Target, cytidine deaminase from Microcystis: MTLSDQERQQLCDTAREVAKLSYSPYSRFRVGAAVLTNKKIYAGTNVENASYGLSLCAERATLAQIIAAGDREVRAIAIACIDGVDKDDISQLTPCGACRQWIAELAPQAEIIICGTQQNYRFNLSDLLPFSFRF

Starting nanobody, numbered sequentially along the chain: QVQLQESGGGLVQAGGSLRLSCAASRSVVDKLVVNWYRQPPGMQRELVATIYSDGRLSYADSVKGRFTISRDRARNTVYLQMNSLKPEDTGVYYCNAYLFDRRRLVADIYWGQGTQVTVSS

In silico complex, binder last:
């Protein structure tokens, strides 16, 4: 079932609200994710580390929560940053490569929504990670 | 856990009106985001109207000016007033709702069972 623009906006609003809970003292770049399954909406934030390689993206934090809950039927993943990001440069908003691989593993059929200030941008995983690694 | 029950559907002639009700099993309608969806025969379910917990309203373009969503705290119910009905408004109407809990970072999604609306020409 395809989401409407209103449904996408509802997820984006949730992602923006939870981004306020982010731990991002170094970059000051607060990111939230809202993930819609058939049963629930889950949310999560980025968690930075002084060693940036140890930082956890909002997408991965939220997907880990969903797996632990046993809720595997992911329909959509909305991602929002509430700091310093130009709405016209979505390259600063799309998932990092690690998050793209996590989505490929755990939620490959999900619609990926990048929450801009003027509009929301939609992708399938294959748009962002063609020929993803699989066993 | 919240249970939702729709009522008020039926057969009506084009140009007529109906009011749908979505009754919640607990006194929580102020805290919910409540959506009305419809599913036309043989088509995908589509979002029609939303009432947010803070009272903001949103409508699909196809129903703006004809449909009004509202809530009644005393009756723990959300309504969809549908005026100037057209044959293309025919379908099963569902309410759904969620309450986002910021501390748990989760919202459960609740669906009603649906009520049939048929608009004859």
């Amino acid at each position: 079932m395809t989401l409407s623009d209103q449904e996408r906006q509802q997820l984006c609003d949730t992602a923006r609200e939870v981004a306020k809970l982010s731990y991002s003292p170094y970059s000051r770049f607060r990111v939230g994710a809202a993930v819609l399954t058939n049963k629930k909406i889950y949310a999560g934030t980025n968690v930075e580390n002084a060693s940036y390689g140890l930082s956890l993206c909002a997408e991965r934090a939220t997907l880990a929560q969903i797996i632990a809950a046993g809720d595997r039927e992911v329909r959509a993943i909305a991602i929002a940053c509430i700091d310093g990001v130009d709405k016209d440069d979505i390259s600063q908003l799309t998932p990092c490569g690690a998050c793209r691989q996590w989505i490929a593993e755990l939620a490959p059929q999900a619609e990926i929504i990048i929450c801009g200030t003027q509009q929301n941008y939609r992708f399938n995983l294959s748009d962002l990670l063609p020929f993803s690694f699989r066993f | 856990q919240v249970q939702l029950q729709e009522s008020g559907g039926g057969l009506v002639q084009a140009g007529g009106s109906l009011r749908l009700s979505c009754a919640a099993s607990r006194s929580v309608v102020d805290k919910l985001v409540v959506n009305w969806y419809r599913q036309p025969p043989g088509m995908q379910r589509e979002l029609v109207a939303t009432i947010y917990s803070d009272g903001r309203l949103s409508y699909a373009d196809s129903v703006k000016g004809r449909f009004t969503i509202s809530r009644d705290r005393a009756r723990n119910t959300v309504y969809l007033q549908m005026n100037s009905l057209k044959p293309e408004d025919t379908g099963v109407y569902y309410c759904n709702a969620y309450l986002f809990d910021r501390r748990r970072l989760v919202a459960d999604i609740y669906w009603g069972q649906g009520t049939q609306v048929t608009v004859s020409s």

All structures and outcomes here come from a structural model and are plausible predictions, unchecked by experiment.

## Design 1

What do Y52->G and I109->V do together? The binder's Y52, in CDR2, rests on target Q10, while I109, in CDR3, makes a backbone hydrogen bond with target K39 and lies against K39, K40 and I41.

Prediction: The pair ranks far worse than the start, which stays the best design so far. The model cannot place the binder reliably. Both swaps remove contact surface, and either could be responsible.

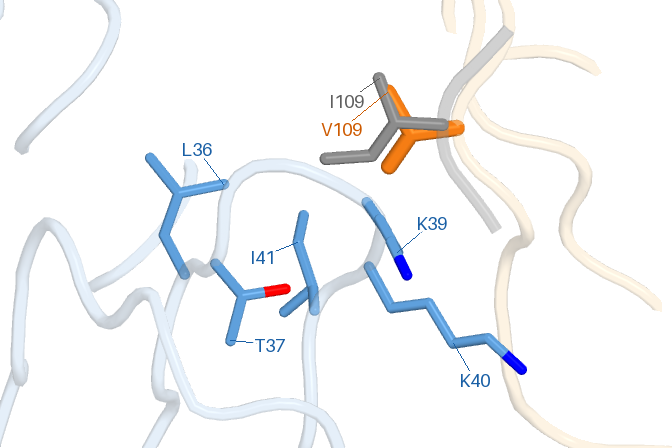
I109->V overlaid on the earlier pose near target K39, K40 and I41, with the old side chain gray, the new one orange and the target blue. Throughout, dashed lines are the polar contacts of just the one model drawn; the text counts only contacts that most of the models share.

## Design 2

How does R56->I fare, given that this CDR2 arginine only grazes target D13?

Prediction: It comes out far behind, with no dependable placement, and is dropped. Isoleucine cannot complement an aspartate's charge, so the attraction may matter more than the light contact suggests.

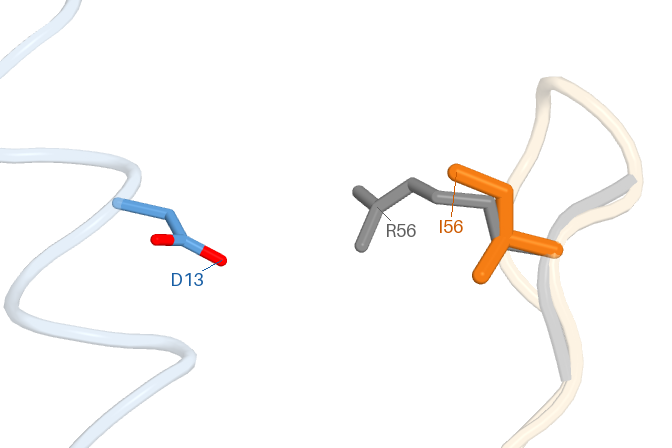
R56->I overlaid on the earlier pose beside target D13.

## Design 3

What comes of V28->N, at a CDR1 position with no lasting hold on the target?

Prediction: The modelled interaction gets stronger, and this becomes the best design so far. N28 also stays clear of the target, so the contacts do not explain the gain.

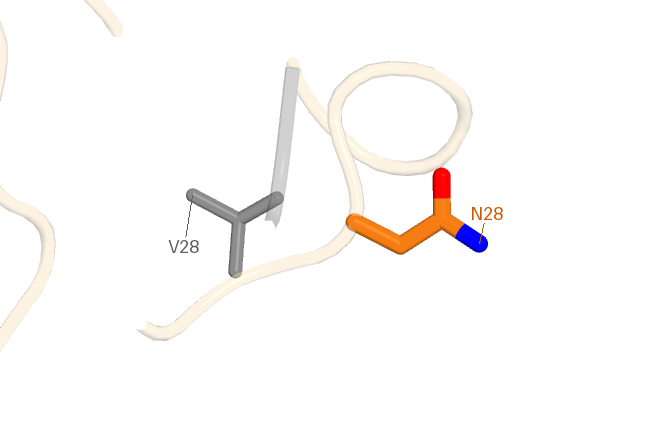
V28->N, with no target residue near enough to show.

## Design 4

What if N35->L is paired with S58->T? The binder's N35, in CDR1, hydrogen-bonds to target Q10, and S58, in CDR2, to target Q6.

Prediction: This is a large predicted loss with an uncertain pose, and neither swap is kept. Leucine's side chain cannot hydrogen-bond, and threonine's extra methyl might crowd Q6, but the two effects cannot be separated.

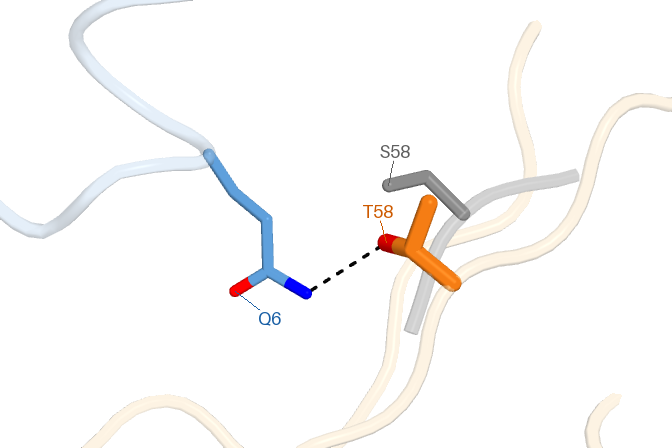
S58->T beside target Q6.

## Design 5

The binder's Y98, in CDR3, lies against target I41; what does Y98->D do?

Prediction: The design is far inferior by the score, lacks a reliable pose and is set aside. A short, charged side chain is probably a poor substitute for a ring covering hydrophobic isoleucine.

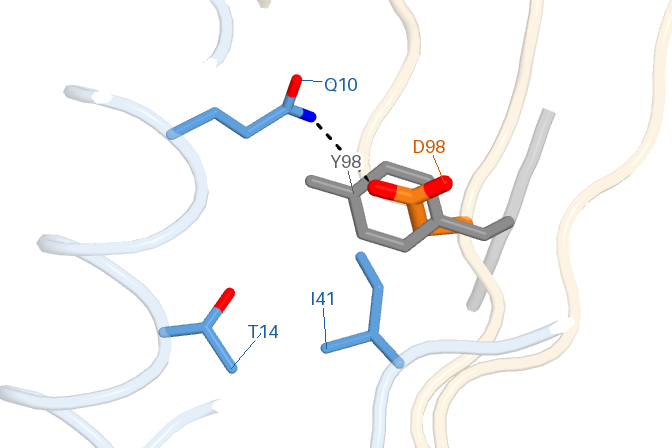
Y98->D with target Q10, T14 and I41.

## Design 6

How do T50->L and L105->F fare? T50, in CDR2, hydrogen-bonds to target Q6 and Q10, and L105, in CDR3, bonds backbone to backbone with target A43.

Prediction: The pair ranks much worse, without a trustworthy placement, and is discarded. Losing threonine's hydroxyl is a plausible cause, though the bulkier phenylalanine could also disturb the backbone pairing.

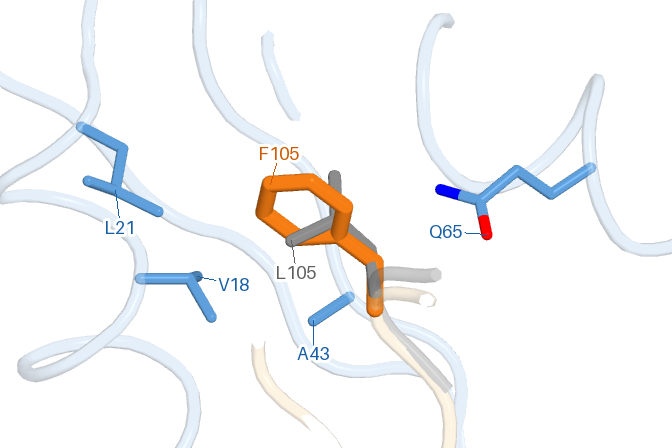
L105->F among target V18, L21, A43 and Q65.

## Design 7

What follows from L99->E, at a CDR3 position without sustained target contact?

Prediction: The ranking is essentially unchanged, so the swap is not kept. E99 makes no lasting contact either. Elsewhere, binder R102 gains a salt bridge with target E17 and a contact with L21, and binder R104 no longer sits near the like-charged target K40, but these shifts bring no clear benefit.

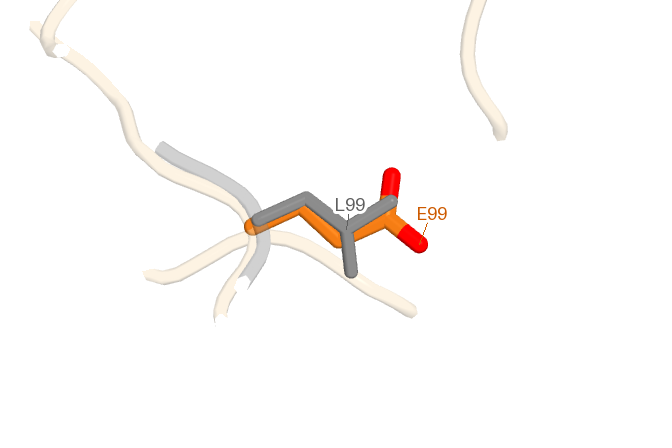
L99->E, with no target residue close enough to draw.

## Design 8

What is the effect of Y59->H, where the CDR2 tyrosine just brushes target Q6?

Prediction: It comes out behind and is dropped. H59 brushes Q6 too, and binder L105 gains contact with target V18, so the contacts offer no clear reason. The tyrosine may support the nanobody's own structure.

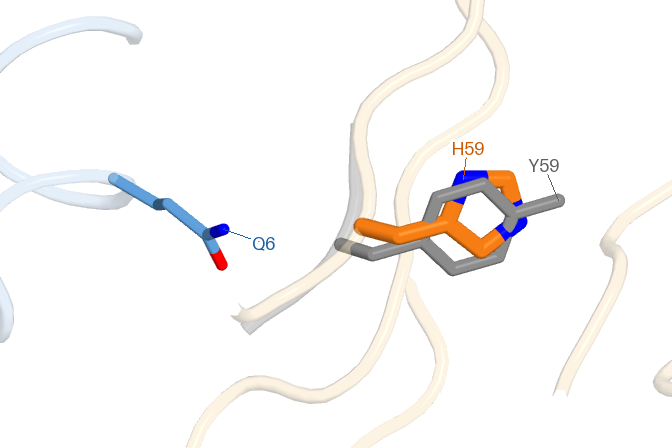
Y59->H near target Q6.

## Design 9

How does D54->S fare, at a CDR2 position that keeps no regular contact with the target?

Prediction: The modelled interaction gets weaker, so D54 stays. Serine adds no contact, leaving the loss unexplained, although aspartate might help shape the loop.

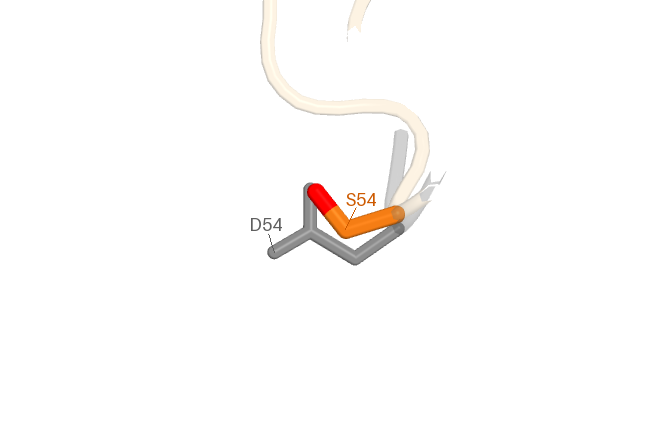
D54->S, with no target residue within drawing range.

## Design 10

What does D108->S do? This CDR3 aspartate rests against target K40 and forms a salt bridge with it.

Prediction: A large predicted loss follows, with no settled pose, and D108 stays. Neutral serine cannot form a salt bridge, which suggests that pairing with the lysine helps anchor CDR3.

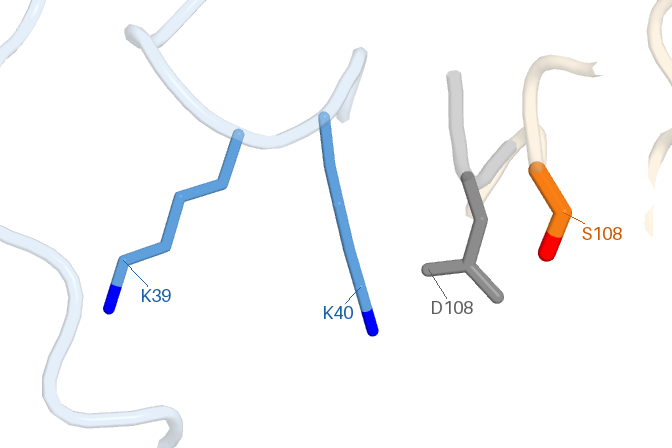
D108->S beside target K39 and K40.

## Design 11

What about Y52->D with A107->G? The binder's Y52 lies on target Q10, and A107, in CDR3, shares a backbone hydrogen bond with target I41.

Prediction: The pair ranks far worse, cannot be placed reliably and is discarded. Aspartate removes the ring and may repel target D13, while glycine may loosen the paired backbone. As in design 1, the part played by Y52 is not isolated.

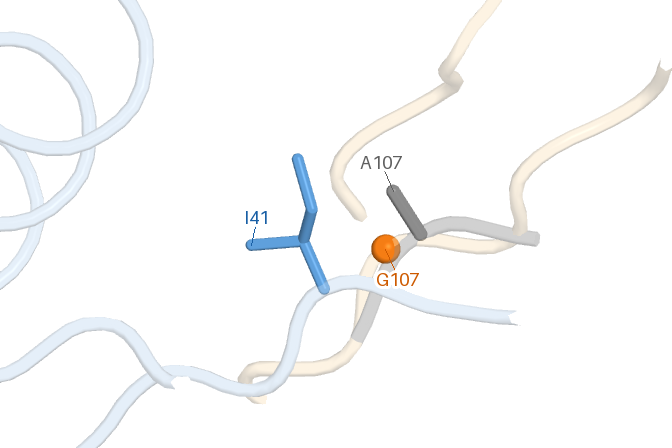
A107->G next to target I41.

## Design 12

What happens with Y98->G, which removes the binder side chain lying against target I41?

Prediction: It comes out far behind, its pose in doubt, and Y98 stays. Glycine adds no charge, so the loss of the ring may be the problem shared with Y98->D.

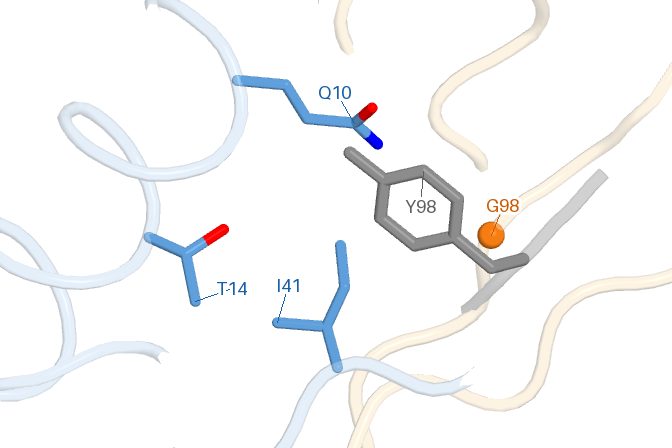
Y98->G with target Q10, T14 and I41.

## Design 13

How does R104->W fare, given that this CDR3 arginine sits near another positive charge, target K40?

Prediction: The design is much inferior by the score and is dropped, with no reliable pose. Removing a possible repulsion is evidently not enough. The contacts do not explain why, though a bulky ring might distort the loop.

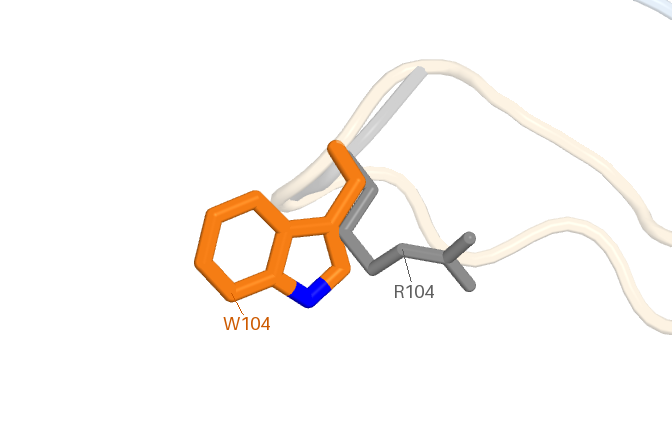
R104->W, with no target residue near enough to appear.

## Design 14

What do F100->L and R103->E do together in CDR3? The binder's F100 presses against target T14 and A43, while R103 has no lasting target contact.

Prediction: The pair brings a predicted gain and joins N28 in the best design so far. L100 only skims target T14, V18 and A43, E103 stays clear, and binder R102 gains a salt bridge with target E17. The loop may settle more favorably, but neither swap can be credited alone.

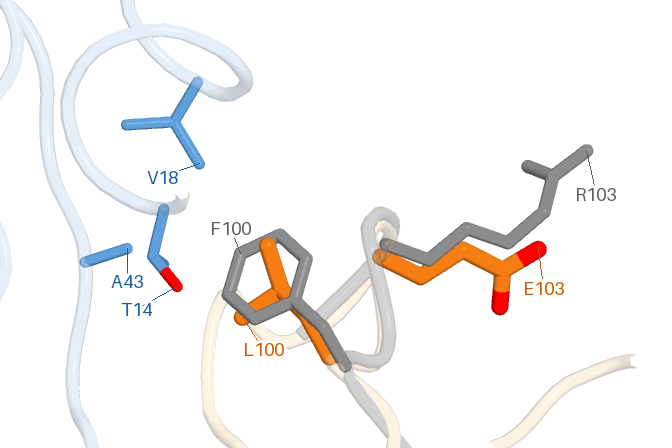
F100->L and R103->E, with target T14, V18 and A43.

## Design 15

What does L99->E do with L100 and E103 now in the binder? L99 still has no sustained target contact.

Prediction: It ranks better and is carried into the best design so far. E99 gains no steady contact, so the cause is unclear. The same swap was neutral in design 7, suggesting that its effect depends on the surrounding loop.

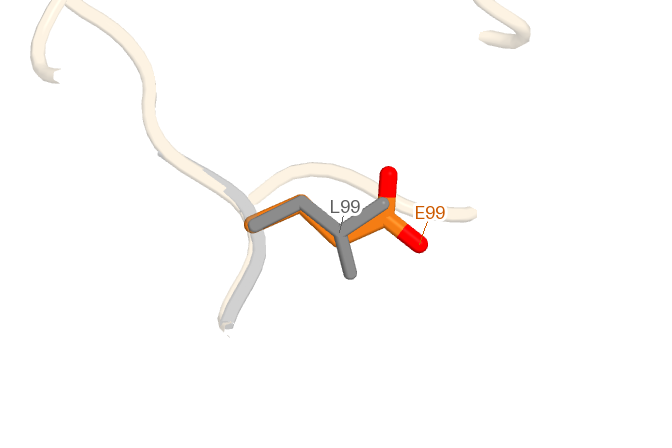
L99->E, with no target residue close enough to show.

## Design 16

How does Y98->N fare, putting a neutral amide where the binder's ring meets target I41?

Prediction: The modelled interaction gets much weaker, and the swap is dropped. N98 hardly reaches I41. Like aspartate and glycine, it is probably too small to cover that surface.

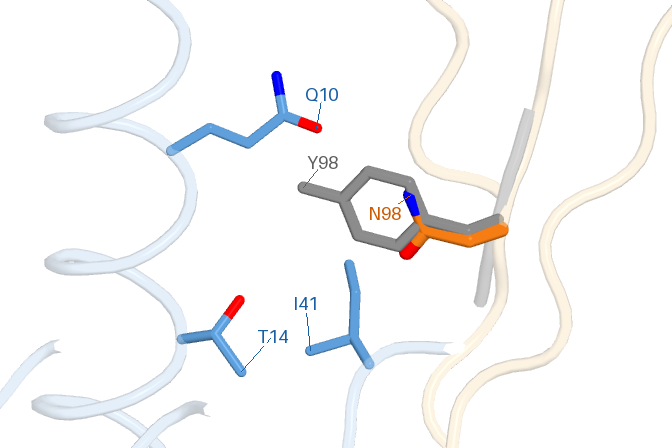
Y98->N with target Q10, T14 and I41.

## Design 17

What comes of Y98->S with R104->L? The binder's Y98 lies against target I41, and R104 now grazes target Q65.

Prediction: The pair comes out far behind, without a dependable pose, and is not kept. Serine lacks the ring, like the other replacements at 98, but R104->L may contribute too.

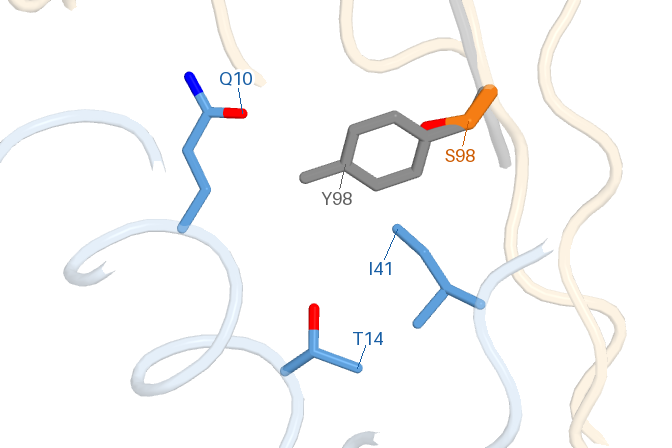
Y98->S with target Q10, T14 and I41.

## What the target wants

The best overall is design 15, carrying V28->N, L99->E, F100->L and R103->E. It ranks far better than the start, and the model is confident of its interface.

Final sequence: QVQLQESGGGLVQAGGSLRLSCAASRSNVDKLVVNWYRQPPGMQRELVATIYSDGRLSYADSVKGRFTISRDRARNTVYLQMNSLKPEDTGVYYCNAYELDRERLVADIYWGQGTQVTVSS

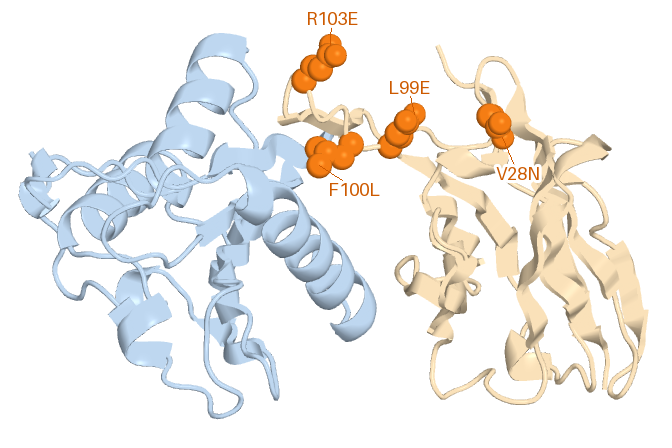
The final complex, with the target pale blue, the binder pale orange and the side chains changed from the start as orange spheres.

Along the target's strand and the adjoining loop, the predictions favor backbone pairing: binder L105, A107 and I109 bond to target A43, I41 and K39. Binder V106 adds contact with target K40 and Y42. Single swaps support keeping a large ring at binder position 98 against target I41, and an acid at 108 opposite target K40.

Along the target's helix, they favor hydrogen-bonding side chains: binder N35 and T50 for target Q10, S58 for Q6, and framework Y37 for E7, with binder L47 lying against Q6 and E7. Binder Y52 covers Q10 and hydrogen-bonds to D13, while the positive R56 and R102 pair with target D13 and E17. Of these binder positions, only R56 is tested alone.

The predictions argue against small residues at 98, neutral replacements for R56 or D108, tryptophan at 104, and the swaps Y59->H and D54->S. Pairs that put leucine at 35 or 50 also fare poorly. The modelled gains come from positions with little or no target contact in the final design, so the predictions favor preserving the main contacts and varying the loops around them, one context at a time.